# Fitting a minibinder to the loops of a phosphoesterase

A phenylalanine sits between a glycine and a histidine in one loop of our target, a phosphoesterase from Bacteroidota. Around it lies a site made mostly of loops and rich in histidines and arginines.

The target sequence: MKIGLLSDTHNYLDDSILDALKGVDEIWHAGDIGSLRIADQLKLAAPLRVVYGNIDDHQVRTEWPEYEVIDIDGNRFLMIHIAGRVGSYNPRVRALIKEFQPGFLICGHSHILKVQFDKRFNLLYVNPGAVGQHGFHVVRTLITFDILEGKVTNMKAVELGRRGR

The starting minibinder, 89 residues long: QKEEKLENKKYSEQEIEDFFDQAKEYIFEKSEDKELKKELVSMLPYIKKEGLADLFMNQFMSKIRKVDTEKESFELMAELIRKYYKLLQ

Predicted starting complex, target first:
Amino acid sequence: MKIGLLSDTHNYLDDSILDALKGVDEIWHAGDIGSLRIADQLKLAAPLRVVYGNIDDHQVRTEWPEYEVIDIDGNRFLMIHIAGRVGSYNPRVRALIKEFQPGFLICGHSHILKVQFDKRFNLLYVNPGAVGQHGFHVVRTLITFDILEGKVTNMKAVELGRRGR
Amino acid sequence: QKEEKLENKKYSEQEIEDFFDQAKEYIFEKSEDKELKKELVSMLPYIKKEGLADLFMNQFMSKIRKVDTEKESFELMAELIRKYYKLLQ
């Protein structure tokens, strides 16, 4: 099973994003999607999971949850838009980690691509960076990975080009 | 060109809070210099509080379009923080 993980579209979607998502089995969006129009376009490529972010309006927040707990082949993912820094998560996220005991924490917000094991909380921190044209990122990125035989494997950062190009 | 066209967008309170939170995270992530990080992060609340947020954000968003590297992006952030903090002195 192949997952396409992206974040922070900020109401922007182009062919580079869609091309990078070709052949994925599911699309996971870690928030700041921008509008339901972006979600509708992503759904044409694969089944979509979304959590809302801080810039998302009432329509998005009504349609999609604050966080999602995803269980696939014995792997548990907690996806939430704002988590804080590795090893120093905000109180909301620390409570969710305690409750659900995820092996993976997926977030966005910072626009900083990062994959790092967190020994304090015994999980893999995953931020795919940002795919949109808004923010601090110079290079637009997303992540793809496989779930195969109960293992998360083949995790890749996909560079989509420079912001504003 | 010595001057660039300034954007005059007014940002919502939420957009301002997000920008300054992201700026702090960016400084922490992109610099290895502990004293520089401490200096720059300490200046951000004053720029936000003293009503310079819209000007600062407009300048950054306008100039970041022409930046090609992460080093240049960090240097732009640092330059603008010091510029706008100096206006409060």
């Amino acid at each position: 099973m192949k997952i396409g993980l992206l974040s922070d579209t900020h109401n922007y979607l182009d062919d580079s994003i869609l091309d990078a998502l070709k052949g994925v089995d599911e699309i996971w969006h870690a928030g700041d999607i921008g509008s339901l129009r972006i979600a509708d376009q992503l759904k044409l490529a694969a089944p979509l999971r979304v959590v809302y972010g801080n810039i998302d309006d009432h329509q998005v927040r009504t349609e999609w949850p604050e966080y999602e707990v995803i269980d696939i082949d014995g792997n548990r993912f907690l996806m939430i838009h704002i988590a804080g820094r590795v090893g120093s998560y905000n109180p909301r996220v620390r409570a969710l980690i305690k409750e659900f005991q995820p092996g993976f924490l997926i977030c966005g917000h910072s626009h900083i691509l990062k994959v790092q094991f967190d020994k304090r909380f015994n999980l893999l921190y995953v931020n795919p960076g940002a795919v949109g044209q808004h923010g601090f990122h110079v290079v637009r990125t997303l992540i793809t990975f496989d779930i195969l035989e109960g293992k998360v494997t083949n995790m890749k950062a996909v560079e989509l080009g420079r912001r504003g190009r | 060109q010595k001057e660039e066209k300034l954007e005059n967008k007014k940002y919502s309170e939420q957009e301002i809070e997000d920008f300054f939170d992201q700026a702090k995270e960016y400084i922490f992530e992109k610099s290895e210099d502990k004293e520089l990080k401490k200096e720059l992060v300490s200046m951000l609340p004053y720029i936000k509080k003293e009503g310079l947020a819209d000007l600062f954000m407009n300048q950054f968003m306008s100039k970041i379009r022409k930046v090609d590297t992460e080093k240049e992006s960090f240097e732009l952030m640092a330059e603008l923080i010091r510029k706008y903090y100096k206006l409060l002195q």

Every structure and outcome here comes from a prediction model, and no binding has been measured. Mutations are always in the binder, and each variant is compared with the baseline, the best design up to that point.

## 1. p.Gln22Trp/p.Thr69Glu

Does p.Gln22Trp/p.Thr69Glu impair binding? Yes, binding is predicted to suffer. The variant puts a bulky ring in helix 2 and a negative charge in a loop. Neither it nor the starting design can be placed reliably on the target, so contacts offer no explanation, and we cannot blame either mutation alone.

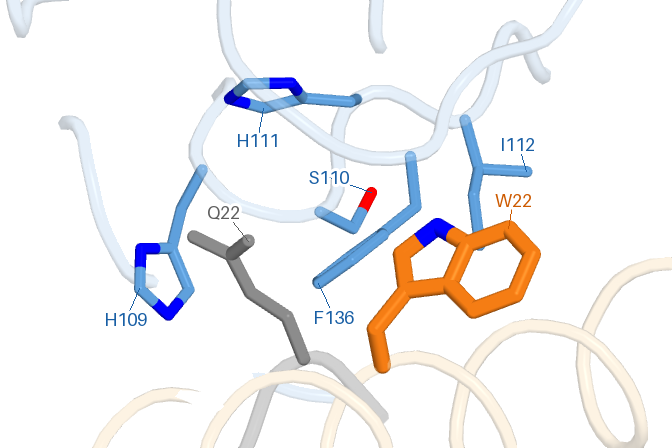
Close-up of p.Gln22Trp with target His109, His111 and Phe136, showing the old side chain in gray, the new one in orange and target residues in blue. Each close-up shows one of several predicted models, with close polar atoms joined by dashes; a bond that most other predictions lack is treated as absent in the text.

## 2. p.Glu29Lys/p.Phe60Tyr

Give me a call on p.Glu29Lys/p.Phe60Tyr: keep, cut, or indifferent? Cut; predicted binding worsens. One mutation reverses a charge in helix 2, and the other adds a hydroxyl to a ring in helix 4. The binder's position remains uncertain, and their effects cannot be separated.

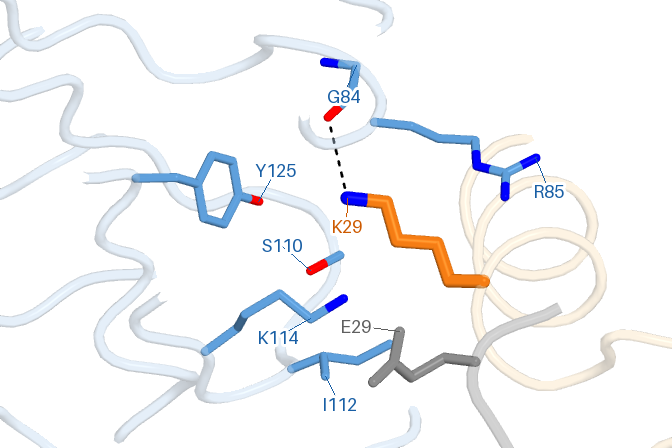
Close-up of p.Glu29Lys with target Arg85, Ile112 and Lys114.

## 3. p.Met77Gln

What is the effect of p.Met77Gln? Positive, the model says. The binder now settles into a credible position, with Gln77 in helix 5 against target Phe136. Glutamine has about the reach of methionine but a polar tip, which may suit a spot partly open to water, though one contact hardly explains the whole change. This becomes the baseline.

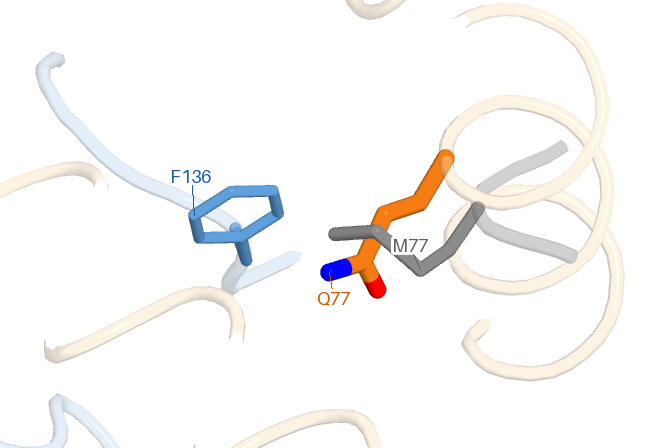
Close-up of p.Met77Gln with target Phe136.

## 4. p.Arg65Glu

Tell me whether p.Arg65Glu leaves the binder better or worse off than the baseline. Worse, by prediction. You might expect an acid to suit an arginine-rich site, but neither arginine nor glutamate at this helix 4 position holds a lasting contact with the target. The interface does not explain the loss.

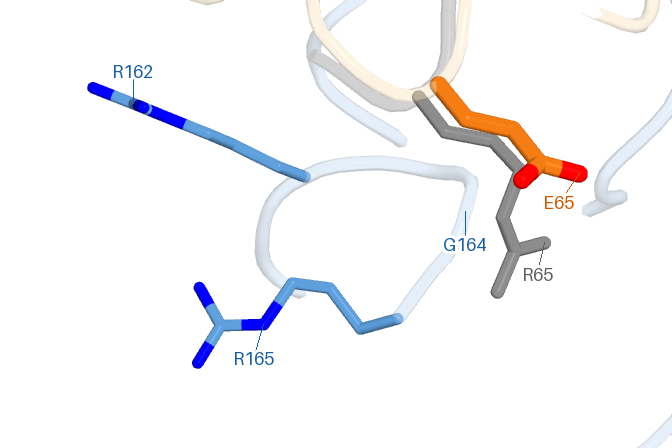
Close-up of p.Arg65Glu with target Arg162, Gly164 and Arg165.

## 5. p.Asp18Gln

Does p.Asp18Gln weaken binding? Yes, in the model it does. Binder Asp18, in helix 2, hydrogen-bonds to target Asn54 and His109 and lies against Asn54 and Ile55. It is also close to target Asp32, so removing its charge looks attractive. Yet with glutamine the binder no longer docks convincingly. The short carboxylate's interactions may be worth more than the repulsion costs.

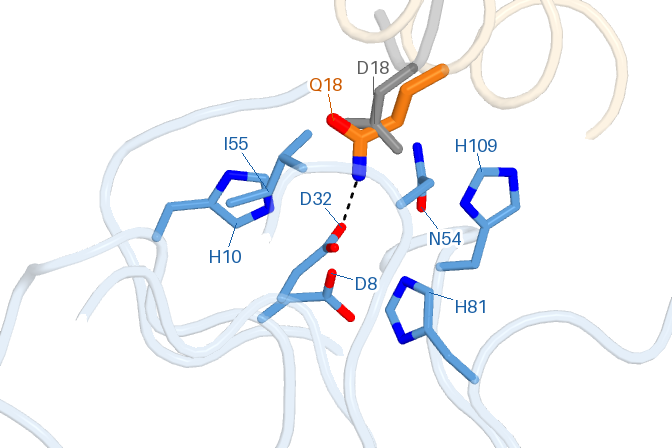
Close-up of p.Asp18Gln with target Asp32, Asn54, Ile55 and His109.

## 6. p.Arg65Gly

Keep, cut, or indifferent on p.Arg65Gly? Cut; computed binding declines. Binder Arg65 has no stable target contact to lose, and glycine only grazes target Arg163. Glycine's flexibility could loosen helix 4, but that is an inference the contacts cannot confirm.

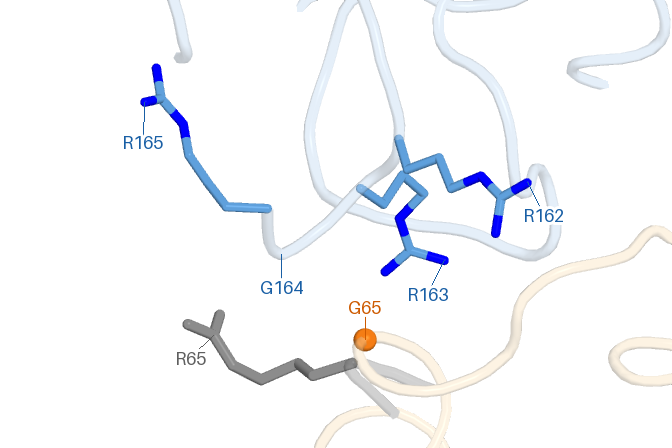
Close-up of p.Arg65Gly with target Arg162 through Arg165.

## 7. p.Gln22Thr

What does p.Gln22Thr do to predicted binding? Nothing much. Binder Gln22, in helix 2, hydrogen-bonds to target His111 and touches both His111 and Phe136. The shorter threonine gives up His111, meets His109 and keeps Phe136. The exchange appears roughly even, and the baseline retains glutamine.

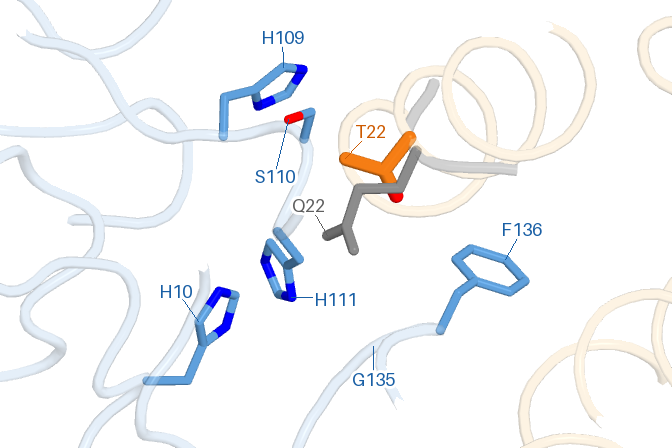
Close-up of p.Gln22Thr with target His109, His111 and Phe136.

## 8. p.Ala23Lys

Does p.Ala23Lys leave us better or worse off? Far worse, according to the prediction. The methyl group of binder Ala23, in helix 2, rests against target Phe136. With lysine, the model loses confidence in where the binder sits. A long, charged side chain probably cannot fit that snug, nonpolar space.

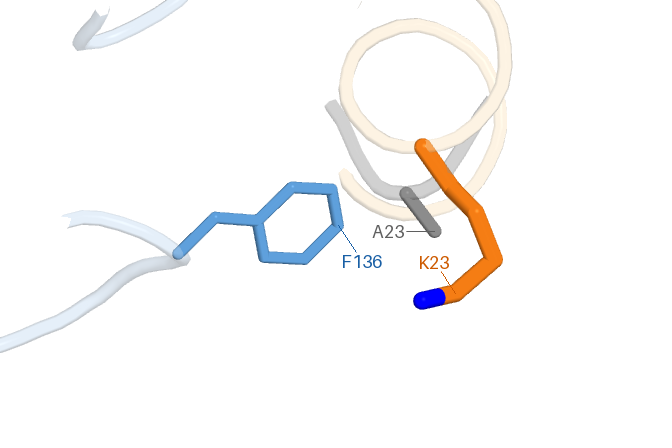
Close-up of p.Ala23Lys with target Phe136.

## 9. p.Tyr11Asn

Is binding impaired by p.Tyr11Asn? No; it is predicted to stay about the same. Binder Tyr11 leans on target His134 from a loop, and the smaller asparagine keeps no regular contact. That ring contact seems dispensable, but with nothing gained, tyrosine stays.

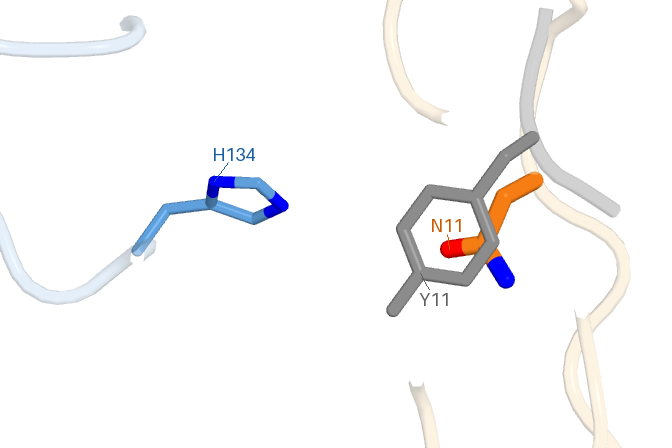
Close-up of p.Tyr11Asn with target His134.

## 10. p.Glu70Gly

What is your call on p.Glu70Gly? Cut; modelled binding worsens. Binder Glu70, in helix 5, lies against target Val138 and hydrogen-bonds to its backbone, whereas glycine merely brushes it. Elsewhere, the backbone of binder Arg65 gains a hydrogen bond to target Arg165, while binder Glu25 loses its salt bridge to target Arg85. A carboxylate is a good partner for exposed backbone amides, and losing it plausibly loosens the wider fit.

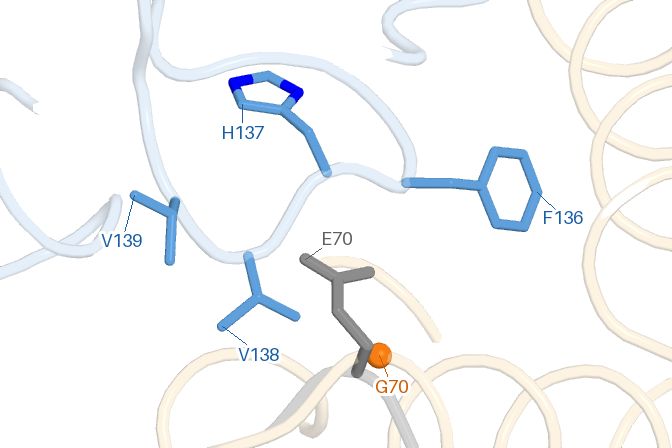
Close-up of p.Glu70Gly with target Phe136, His137, Val138 and Val139.

## 11. p.Lys30Phe

How would you sum up the effect of p.Lys30Phe? Strongly positive, in the prediction. Binder Lys30, in helix 2, makes no persistent target contact, and phenylalanine only skims target Ile112.

More happens elsewhere. Binder Gln14 gains a hydrogen bond to the backbone of target Asn54, binder Tyr26 moves its backbone partner from target Phe136 to His137, and binder Glu70 meets His137. Binder Asp18 loses its packing with target Asn54 and its bond to His109. The ring's own contact seems too light to explain the gain, so it may help seat the helix. This is the new baseline.

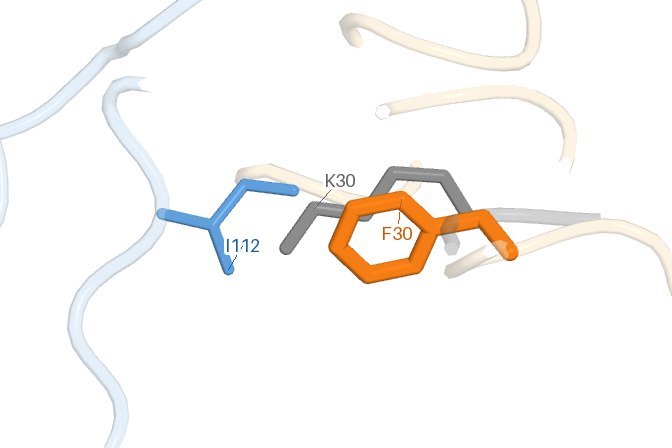
Close-up of p.Lys30Phe with target Ile112.

## 12. p.Leu80Asn

Better or worse with p.Leu80Asn? Much worse, as computed. Binder Leu80, in helix 5, has no sustained target contact, and asparagine just reaches target Val115. Binder Asp18 regains its bond to target His109 and binder Phe30 settles against target Ile112, while the backbone of binder Val67 loses a hydrogen bond to target Arg162. These shifts seem small for such a drop. Leucine may support the binder's own core, where a polar amide would fit poorly.

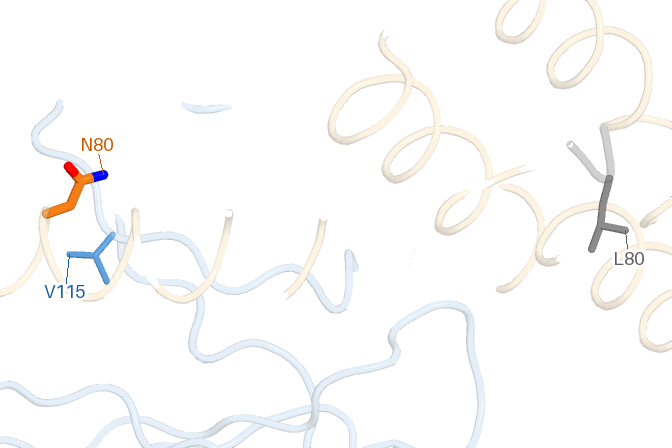
Close-up of p.Leu80Asn with target Val115, the old binder laid onto the new pose.

## 13. p.Glu29Asp

Does p.Glu29Asp harm binding? Yes, the prediction is poorer. Both acids, in helix 2, touch target Ile112 and form a salt bridge with target Lys114. Elsewhere, binder Asp18, Phe30 and Asp68 gain contacts with target His109, Ile112 and Arg162, respectively. But binder Gln14 lets go of target Asn54 and Ile55, and binder Val67 loses its backbone bond to Arg162. Perhaps the shorter acid keeps its salt bridge only by shifting the binder.

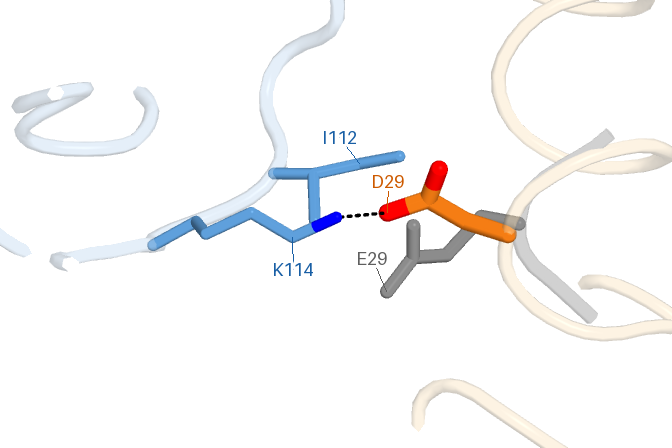
Close-up of p.Glu29Asp with target Ile112 and Lys114.

## 14. p.Gln14Glu

Would you keep p.Gln14Glu, cut it, or be indifferent? Indifferent; predicted binding is flat. Binder Gln14, in helix 2, hydrogen-bonds to the backbone of target Asn54 and rests against Ile55. Glutamate, which lacks the amide's hydrogen-bond donor, only brushes both. Binder Asp18 recovers its bond to target His109, which may compensate. The baseline is unchanged.

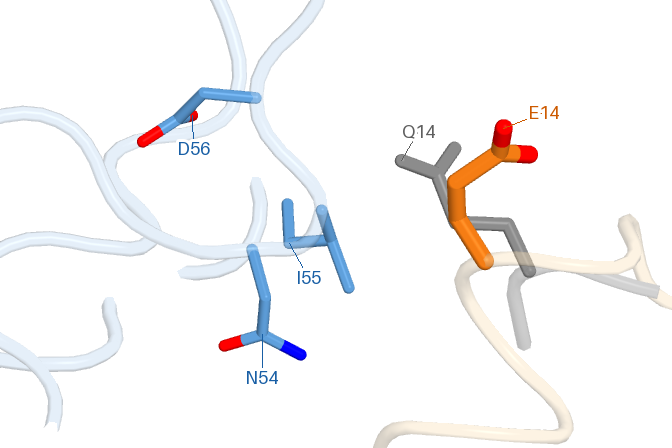
Close-up of p.Gln14Glu with target Asn54, Ile55 and Asp56.

## 15. p.Ala23Lys

What is the effect of p.Ala23Lys on the baseline that carries Phe30? Strongly negative, the model predicts. Binder Ala23 still sits against target Phe136, and lysine again leaves no trustworthy placement. The same result on two backgrounds supports the idea that bulk and charge do not suit this spot.

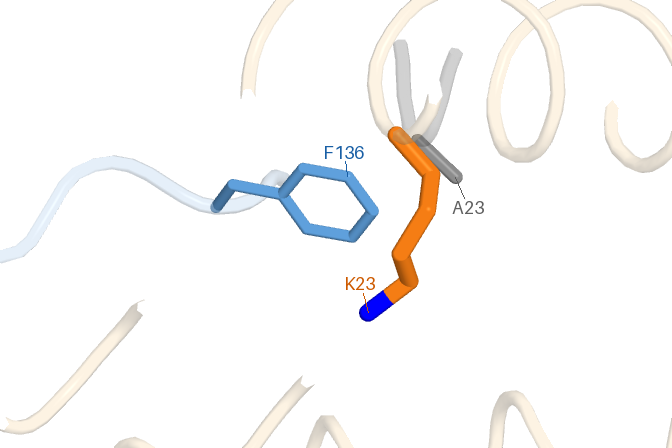
Close-up of p.Ala23Lys with target Phe136.

## 16. p.Arg65Asn

Tell me whether p.Arg65Asn binds better or worse than the baseline. Neither; predicted binding looks about equal. Binder Arg65 now hydrogen-bonds through its backbone to target Arg162 and Arg165. Asparagine touches them only lightly, and binder Gln14 slips off target Ile55. Arginine stays, though it is evidently replaceable here. Glutamate and glycine were tried on an earlier baseline, and the contacts do not say why they fared differently.

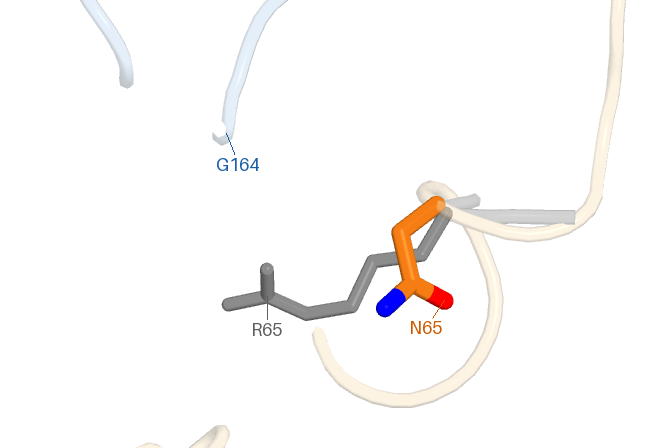
Close-up of p.Arg65Asn with target Gly164.

## 17. p.Phe19Pro

Does p.Phe19Pro impair binding? Yes, modelled binding falls. Both residues touch target Phe136, and binder Glu15, Met57 and Arg65 gain contacts with target Ile55, Phe136 and Gly164, respectively. However, binder Gln14 and Asp18 lose their hydrogen bonds to target Asn54, and Asp18 moves away from target Asp32. Proline cannot donate a backbone hydrogen bond, so it may distort helix 2, besides removing an aromatic partner for Phe136.

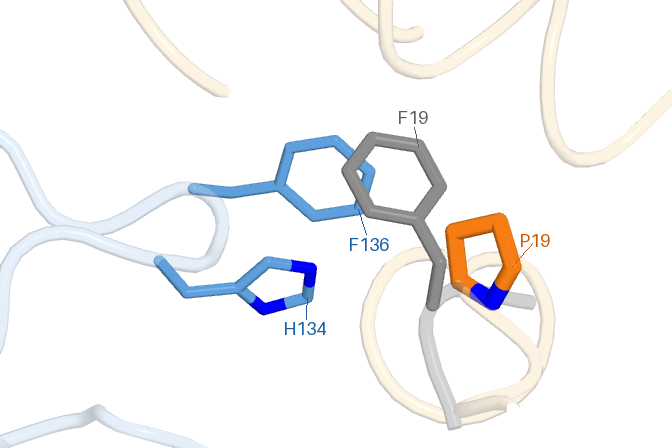
Close-up of p.Phe19Pro with target His134 and Phe136.

## 18. p.Met57Ile/p.Lys66Tyr

Give me a call on p.Met57Ile/p.Lys66Tyr. Keep; predicted binding improves greatly. Both mutations are in helix 4. Neither methionine nor isoleucine at 57 holds a target contact, and position 66 trades a faint touch on target Arg162 for one on Arg165.

Their neighbors do more: binder Phe56 now meets target Phe136, binder Met61 moves from target Arg163 to Gly135, and binder Ile64 reaches target Val138. Meanwhile, binder Gln22 and Ala23 lose contact with target Gly135 and Phe136, respectively. Helix 4 seems to present its nonpolar face better, and removing a positive charge near target arginines could help. Neither mutation is tested alone, so the credit goes to the pair, which joins the baseline.

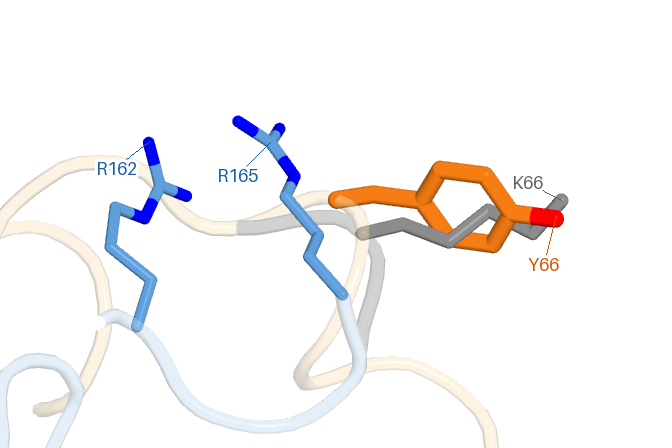
Close-up of p.Lys66Tyr with target Arg162 and Arg165.

## What this target wants

The best design carries p.Lys30Phe/p.Met57Ile/p.Lys66Tyr/p.Met77Gln. Its interface is modelled with confidence, and it is predicted to bind far better than the start.

Its sequence: QKEEKLENKKYSEQEIEDFFDQAKEYIFEFSEDKELKKELVSMLPYIKKEGLADLFINQFMSKIRYVDTEKESFELQAELIRKYYKLLQ

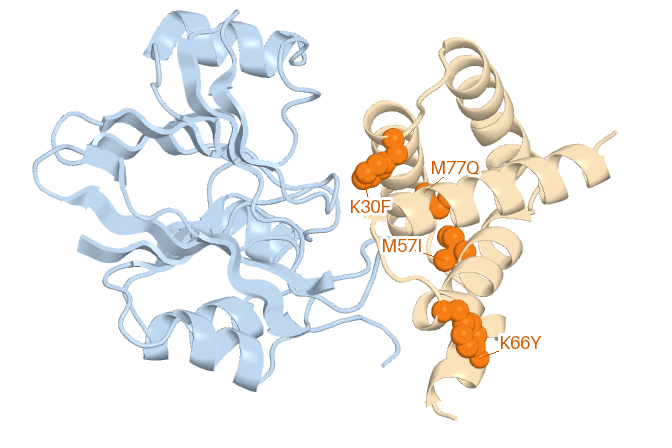
The final complex, with the target in pale blue, the binder in pale orange and side chains that differ from the start as orange spheres.

The predictions favor a largely aromatic pocket around target Phe136, built from binder Phe19, Tyr26, Phe56 and Phe60, with polar Gln22 and Gln77 alongside. Binder Met61 and Ile64 extend the nonpolar surface over target Gly135 and Val138. Binder Gln22, Tyr26, Glu70 and Ser73 hydrogen-bond to the target backbone from Phe136 to Val139.

Around this center, the favored design uses acids. Binder Asp18 bonds to target Asn54, and Asp21 to target His109. Binder Glu25 pairs with target Arg85, Glu29 with target Lys114, and Asp68 with target Arg162 and Arg165. Of these, only positions 18 and 29 are tested by mutation, and both favor the original residue. Binder positions 11, 14, 22 and 65 each tolerate at least one polar replacement.

The predictions also favor phenylalanine at binder position 30 and the Ile57/Tyr66 pair, despite how little they touch the target. They argue against lysine at 23, proline at 19, asparagine at 80, glycine at 70, and glycine or glutamate at 65. A side chain's effect on how the helices sit may matter as much as its own contacts.